Designing a minibinder against a DUF3793 family protein

The starting design is a helical minibinder of 64 residues, modelled with three of its helices resting against a DUF3793 family protein from [Clostridium] aminophilum. All structures and effects on binding described here come from computer prediction, not from laboratory tests.

Target sequence: MDSIFEKLLVEHCAPALCGLKAANLFRVNGMDGLTVCRIIECWNRKLNPCGISMQIVKQCGTDSFLVYVWRRKWLSHLLSGAKTREFLQTQGYRVDCDVNEMIRQLTIRLVRSENFPHEIGVFLGYPLTDVLGFIRNRGKNYTCAGYWKSYSGNAERAKKGFEAYMNCFRTCMDAYKHGVGVMQMVSAA

Starting binder: MDFDDYEFIFFGSLPVEFYRLTQSPKAREFLEKKGISYDLESALKMSPEKLAEVIKELIKELKK

Predicted starting complex, target first:
Amino acid sequence: MDSIFEKLLVEHCAPALCGLKAANLFRVNGMDGLTVCRIIECWNRKLNPCGISMQIVKQCGTDSFLVYVWRRKWLSHLLSGAKTREFLQTQGYRVDCDVNEMIRQLTIRLVRSENFPHEIGVFLGYPLTDVLGFIRNRGKNYTCAGYWKSYSGNAERAKKGFEAYMNCFRTCMDAYKHGVGVMQMVSAA
Amino acid sequence: MDFDDYEFIFFGSLPVEFYRLTQSPKAREFLEKKGISYDLESALKMSPEKLAEVIKELIKELKK
């Protein structure tokens, strides 16, 4: 159970664990809520001193959960930006609050909304212009795509980001196969 | 799950899912018969829509 969860962390969250991205999101299937909560509590005791937090943000089914992993200082800085706060207000967020309250509002929307809250791209650290472009174009007419859909006129900046995440993934997966754990990856970052 | 609502997030996960599935020799053989490269760089060059279709086909093939 714990080793299965650790492998999912490396596969899906390597950029956040290595300090290349503010946050990552992944789904856990085939594991009950009490077990997932216990595993997350154990990981948080180790990760919180490194500035990383983990929490369930949605139950997708009886044994299916959406797990959010985020760097506290980085996300707080991103969400404090004036244009980002203005955008989130247009999405119905209260923005005169700390990062934990912002995440709480996101979790409510993940559960209550009929449509997936596309503004989550901001909480994942994707460029605001790309999140706005995605929403405006309903996910079509992107300039380039990889780990996310980019709508900016600077496709080379987005492609460098895709390459960085791919290299991070390969490096971390190779290290994991040779017995390097998540905490060693976080410490080396 | 509505892919349009998750498209932005799933495209962040699609390269990882493609990588995971293509660790299987059965998946690689299927892709070779279809003329589709199975390295991660090739996955990132596919449109997200095409990559999602390929992933769905791989999942169905691996369940046989």

On the binder's first helix, Tyr6 lies against target Phe116, Pro15 against Tyr147, and Val16 against Glu11, His12 and Phe169. Binder Tyr19 hydrogen-bonds to target Lys177, and Arg20 forms a salt bridge with Glu11. On the third helix, Leu40, Glu41 and Leu44 gather around target Met166, with Glu41 also pairing with Arg170. On the fourth, Pro48 and Glu49 meet target Tyr142 and Lys149. Each round makes substitutions in the template, the best design so far, and is judged against it.

What is the verdict on Phe11Leu? Neutral, as predicted. Binder Phe11, in the first helix, only grazes target Tyr147, while the smaller leucine settles against Trp148 and Lys149. This new packing brings no clear advantage, and the starting design remains the template.

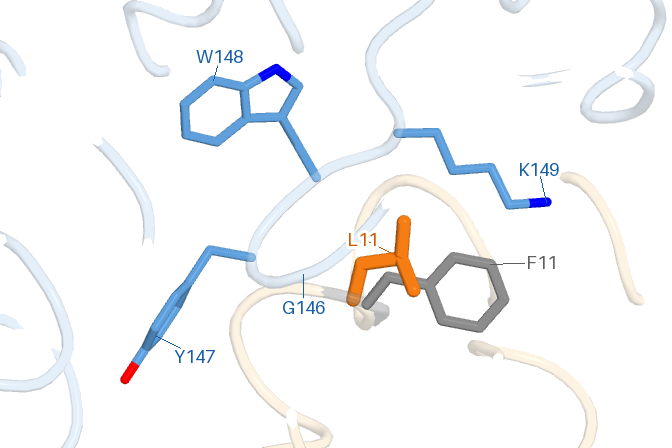
Phe11Leu beside target Tyr147, Trp148 and Lys149, with the old side chain gray, the new one orange and the target's residues blue. The close-ups each come from a single predicted structure, whose polar contacts are dashed; only those that persist from model to model count as bonds in the text.

If you tried Asp5Asn with Ile9Val, what would you anticipate? Essentially no change in predicted binding. Binder position 5 has no lasting contact with the target, charged or not. Val9 reaches target Phe134 and Lys149, where isoleucine had no regular partner, while binder Phe10 picks up His118 and Phe11 picks up Leu66. Extra contacts alone evidently need not improve a design, and neither substitution is kept.

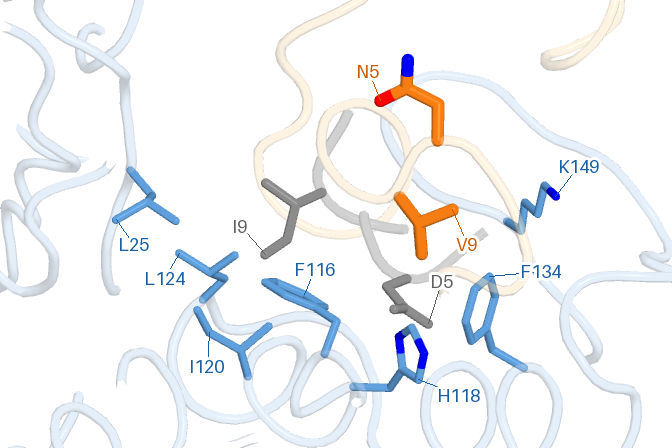
Ile9Val and Asp5Asn, with target residues including Phe116, His118, Phe134 and Lys149.

Would you label Asp4Thr with Tyr6Phe a gain, a loss or neutral? Neutral in the model. Binder Thr4 merely brushes target Phe116, and Phe6 rests on that residue as the tyrosine did. The ring seems to be enough for this contact, without its hydroxyl. The template is unchanged.

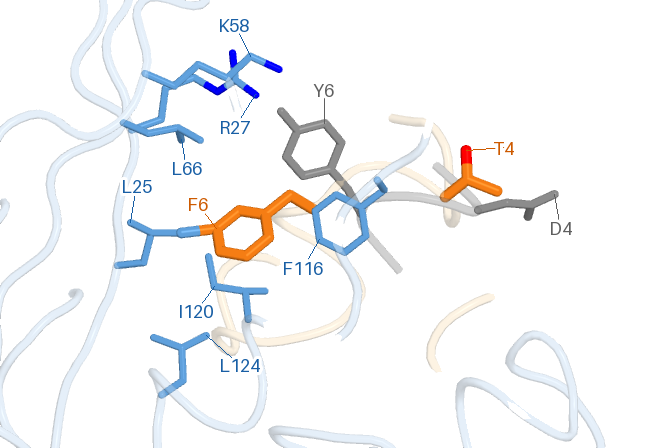
Tyr6Phe and Asp4Thr, with target residues including Arg27, Lys58 and Phe116.

Is binding enhanced by Tyr6Phe, Arg20Phe and Glu41Asp together? No, it is predicted to be greatly diminished. The variant has no reliable placement on the target and is dropped. Phenylalanine cannot reproduce the salt bridge from binder Arg20 to target Glu11, and the shorter aspartate at 41 may struggle to reach target Arg170. Since Tyr6Phe was tolerated in the previous round, suspicion falls on the other two substitutions, though their effects cannot be separated.

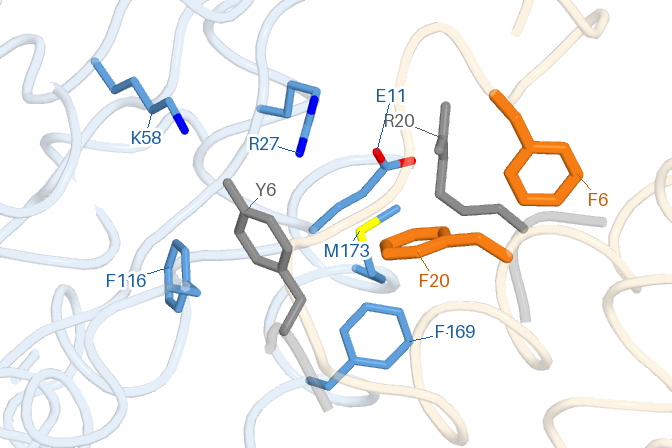
Arg20Phe and Tyr6Phe laid onto the template's pose, with target residues including Glu11, Phe116 and Phe169.

What is the verdict on Glu7Ile, Phe8Ile and Leu44Asn? Strongly detrimental, by prediction. The model cannot dock this variant with confidence, so the template stays. Binder Glu7 and Phe8 had no stable target contacts, whereas Leu44 lay against Gly146, Tyr147 and Met166. A polar asparagine is a plausible misfit on that largely nonpolar patch, but the first-helix substitutions may contribute too.

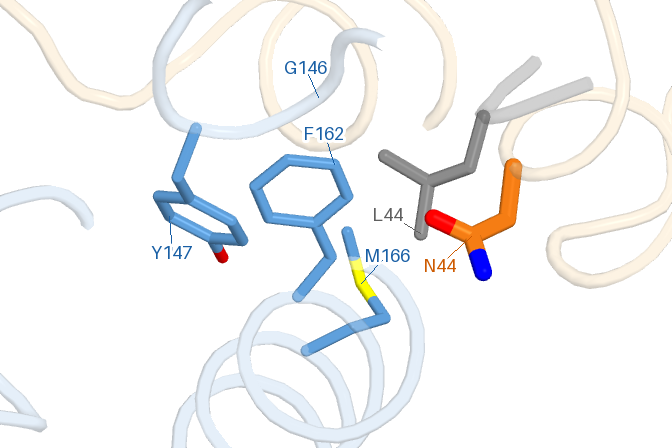
Leu44Asn with target Gly146, Tyr147, Phe162 and Met166.

What would you expect from Asp5Glu with Pro15Phe? An improvement in predicted binding. Binder position 5 still makes no regular contact. Pro15 touched target Tyr147, while Phe15 covers Gly146 as well, and binder Leu44 gains contact with Phe162. Glycine has no side chain and leaves room for a ring to lie close to the backbone; removing proline may also ease the binder's helix. Phe15 is the likelier cause, although it is not tested alone. Both substitutions enter the template.

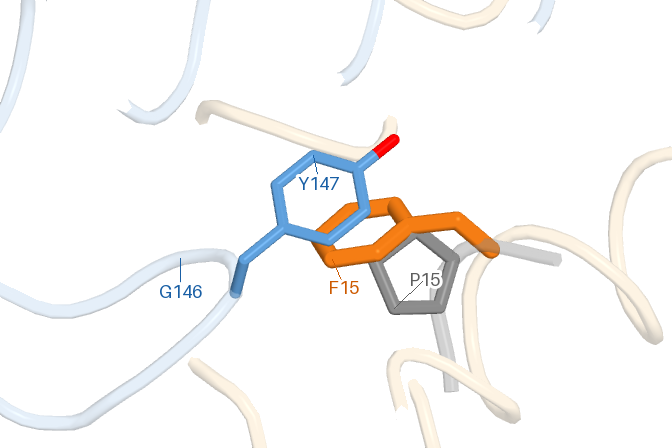
Pro15Phe with target Gly146 and Tyr147.

Is Leu44Gly a gain, a loss or neutral? A large predicted loss. Binder Leu44 fills the space among target Tyr147, Phe162, Glu163 and Met166, whereas glycine just skims Ala145. The disturbance spreads: binder Phe15 trades Gly146 for Met166, Tyr19 leaves Met173, and Glu41 slips off Met166. This single substitution suggests that the leucine anchors the surrounding interface, though glycine may also loosen the third helix. Leu44 stays.

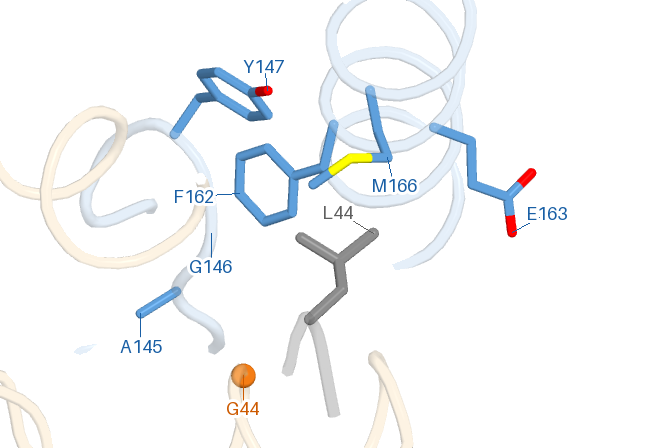
Leu44Gly with target Ala145, Gly146, Tyr147, Phe162, Glu163 and Met166.

Do Phe15Leu and Gln23Glu enhance binding? No, the model has it sharply diminished. Binder Leu15 keeps target Tyr147 but gives up Gly146. Glu23 forms a salt bridge with target Lys177, which glutamine hardly reached, and binder Tyr19 also packs against that lysine. One reading is that the new charge pair cannot make up for losing the broad aromatic face at 15, but neither substitution is isolated. Both are discarded.

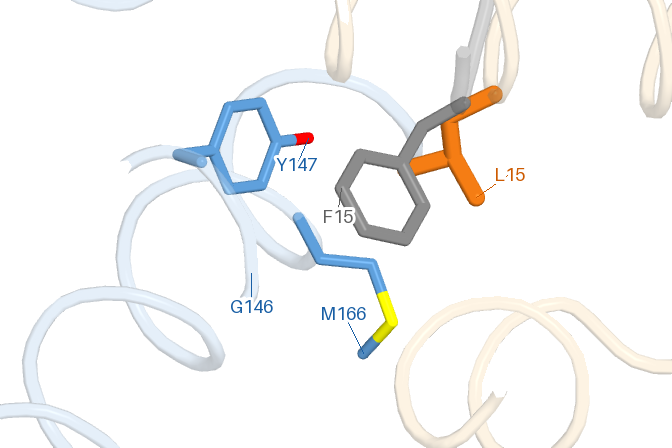
Phe15Leu with target Gly146, Tyr147 and Met166.

What is the verdict on Phe10Leu, Glu41Asp and Glu49Pro? Highly detrimental in the prediction. No trustworthy pose emerges, and the template holds. In it, binder Phe10 nestles among target Phe116, His118, Tyr126 and Phe134, Glu41 pairs with Arg170, and Glu49 bonds to Tyr142 and Lys149. Leucine offers less surface, aspartate less reach, and proline none of glutamate's polar side-chain bonds. With all three helices altered, the cost cannot be assigned to one.

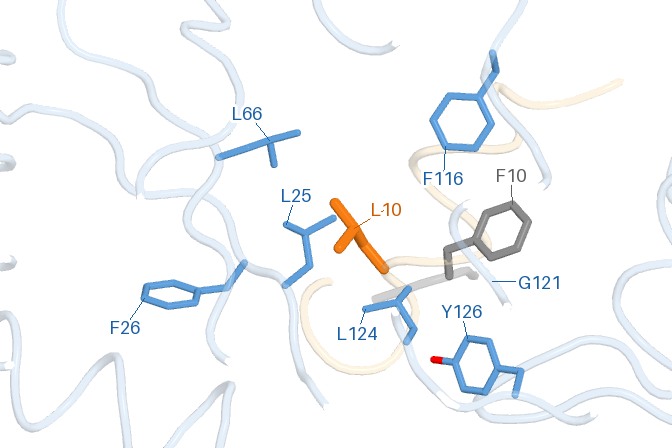
Phe10Leu with target residues including Leu25, Phe116 and Tyr126.

If you tried Phe11Leu again, now alongside Glu5 and Phe15, what would you anticipate? An improvement, the model says. In this template binder Phe11 lies against target Leu25, Phe116 and Leu124. Leucine instead joins Tyr147 and Trp148, on the loop that Phe15 also covers, and the design advances despite losing the salt bridge from binder Glu49 to target Lys149. The same substitution was neutral in the starting design, so its value appears to depend on the rest of the binder. Leu11 joins the template.

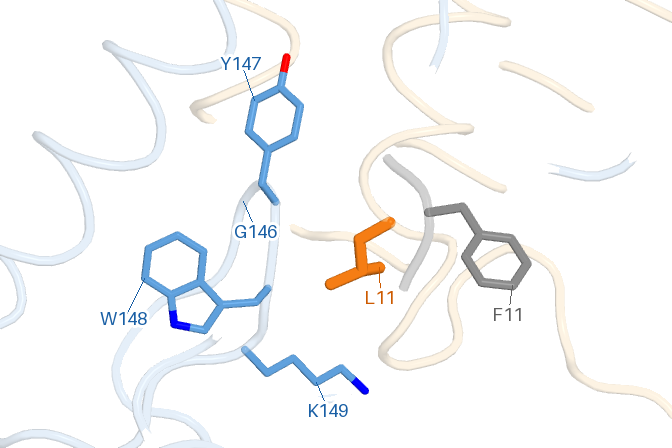
Phe11Leu, with the old binder laid onto the new pose, beside target Gly146, Tyr147, Trp148 and Lys149.

How would you label Phe8Val with Phe10Lys: gain, loss or neutral? A heavy predicted loss. The variant finds no dependable pose and is set aside. In the current template binder Phe8 sits among target Gly121, Tyr126, Val131 and Phe134, while Phe10 lies against Phe26 and Leu66. Valine is probably too small for the first site, and lysine brings charge to a nonpolar one. Either could account for the result.

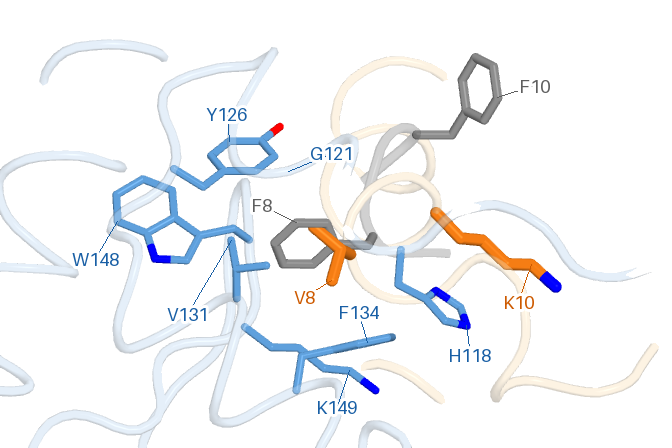
Phe8Val and Phe10Lys, with target residues including Gly121, Tyr126, Val131 and Phe134.

Is binding enhanced by Val16Arg? No, it is computed to fall steeply. Binder Val16 fits against target Glu11, His12 and Phe169, and with arginine there the model loses confidence in the complex. The nearby glutamate might seem to invite a positive charge, but the space probably suits only a compact side chain, and binder Arg20 already pairs with Glu11. Valine is retained.

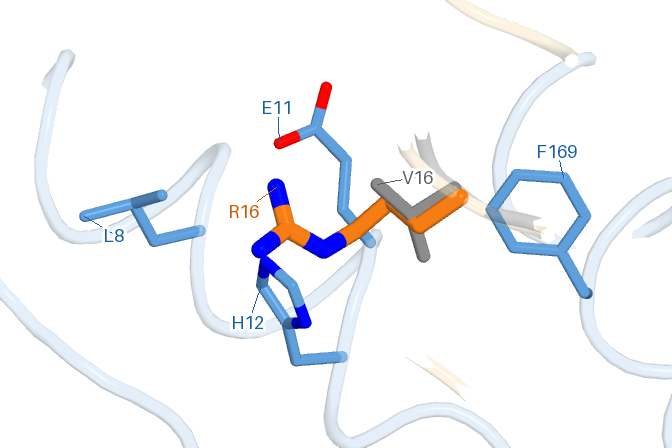
Val16Arg laid onto the template's pose, with target Leu8, Glu11, His12 and Phe169.

What is the verdict on Phe3Leu, Phe10Glu and Pro48Gln? Detrimental, as modelled. Binder position 3 has no steady partner before or after. Glu10 exchanges nonpolar packing on target Phe26 and Leu66 for a salt bridge with Lys21, hydrogen bonds to Asn24 and Tyr126, and contact with Leu124. Gln48 bonds to target Lys149, where proline rested on Ala145. The binder shifts, bringing its Asp4 and Tyr6 to target Arg27, while its Phe8 leaves Gly121, Ile9 leaves Phe116 and Leu44 leaves Glu163. The new polar bonds apparently do not repay the disturbed packing, and the template stands.

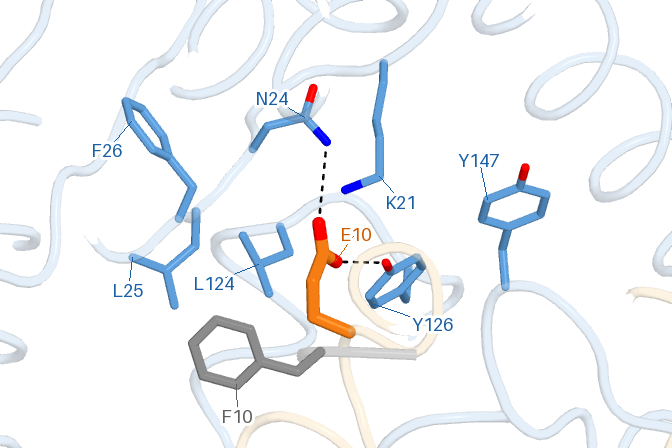
Phe10Glu with target residues including Lys21, Asn24, Leu124 and Tyr126.

What would you anticipate from Phe8Tyr, Phe10Leu and Gly12Pro? An improvement in computed binding. Binder Tyr8 keeps a ring against target Gly121, Tyr126 and Phe134, though no longer Val131. Pro12 packs against target Tyr147, which glycine scarcely touched, and may also stiffen this stretch. Leu10 has no lasting target contact, and binder Val16 loses Phe169. The added packing at 12 is a possible explanation, but the contacts do not settle which substitution helps. All three are carried forward.

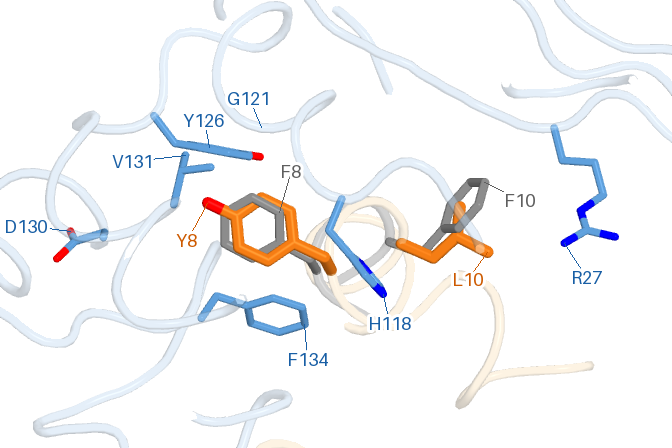
Phe8Tyr and Phe10Leu, with target residues including Gly121, Tyr126, Val131 and Phe134.

Would you call Leu44Arg a gain, a loss or neutral? A large loss, by prediction. Arginine still touches target Glu163 and Met166 but gives up Tyr147 and Phe162. Binder Tyr8 loses Tyr126 and Glu41 loses Met166, while Asp4 and Glu5 find new partners. Together with the glycine result, this suggests that position 44 needs bulk that is also nonpolar. The substitution is rejected.

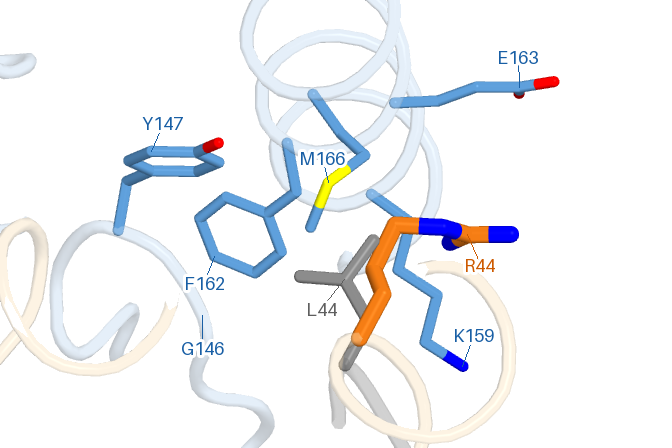
Leu44Arg with target residues including Tyr147, Phe162, Glu163 and Met166.

The best design overall carries Asp5Glu, Phe8Tyr, Phe10Leu, Phe11Leu, Gly12Pro and Pro15Phe. It is predicted to bind far better than the starting design, and its interface is modelled with confidence.

Final binder: MDFDEYEYILLPSLFVEFYRLTQSPKAREFLEKKGISYDLESALKMSPEKLAEVIKELIKELKK

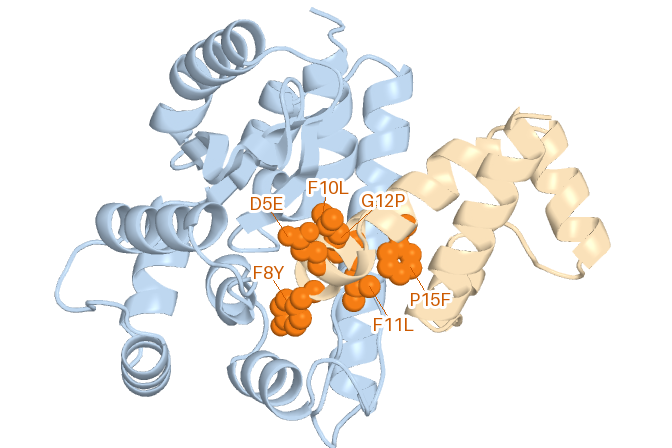
The final complex, with the target pale blue, the binder pale orange and the side chains that differ from the start as orange spheres.

The predictions favor a binder that surrounds target Tyr147 with nonpolar side chains: leucine at 11, proline at 12, phenylalanine at 15 and leucine at 44, the last also reaching Phe162 and Met166. They favor compact valine at 16 and, less certainly, an aromatic ring at 8 facing target Tyr126 and Phe134. In the final model, binder Tyr6 and Ile9 cover target Phe116, while Tyr19 and Leu40 cover Phe169. Polar links complete the interface, from binder Glu7 to target Lys149, Arg20 to Glu11, Glu41 to Arg170 and Glu49 to Tyr142, though none is tested alone.

The clearest things to avoid are glycine or arginine at 44 and arginine at 16. Variants that shrink the ring at 8 or 15, put a charge at 10 or shorten Glu41 also fare poorly in the model, always in company with other substitutions. On this target, the predictions favor preserving close nonpolar packing over trading it for new salt bridges.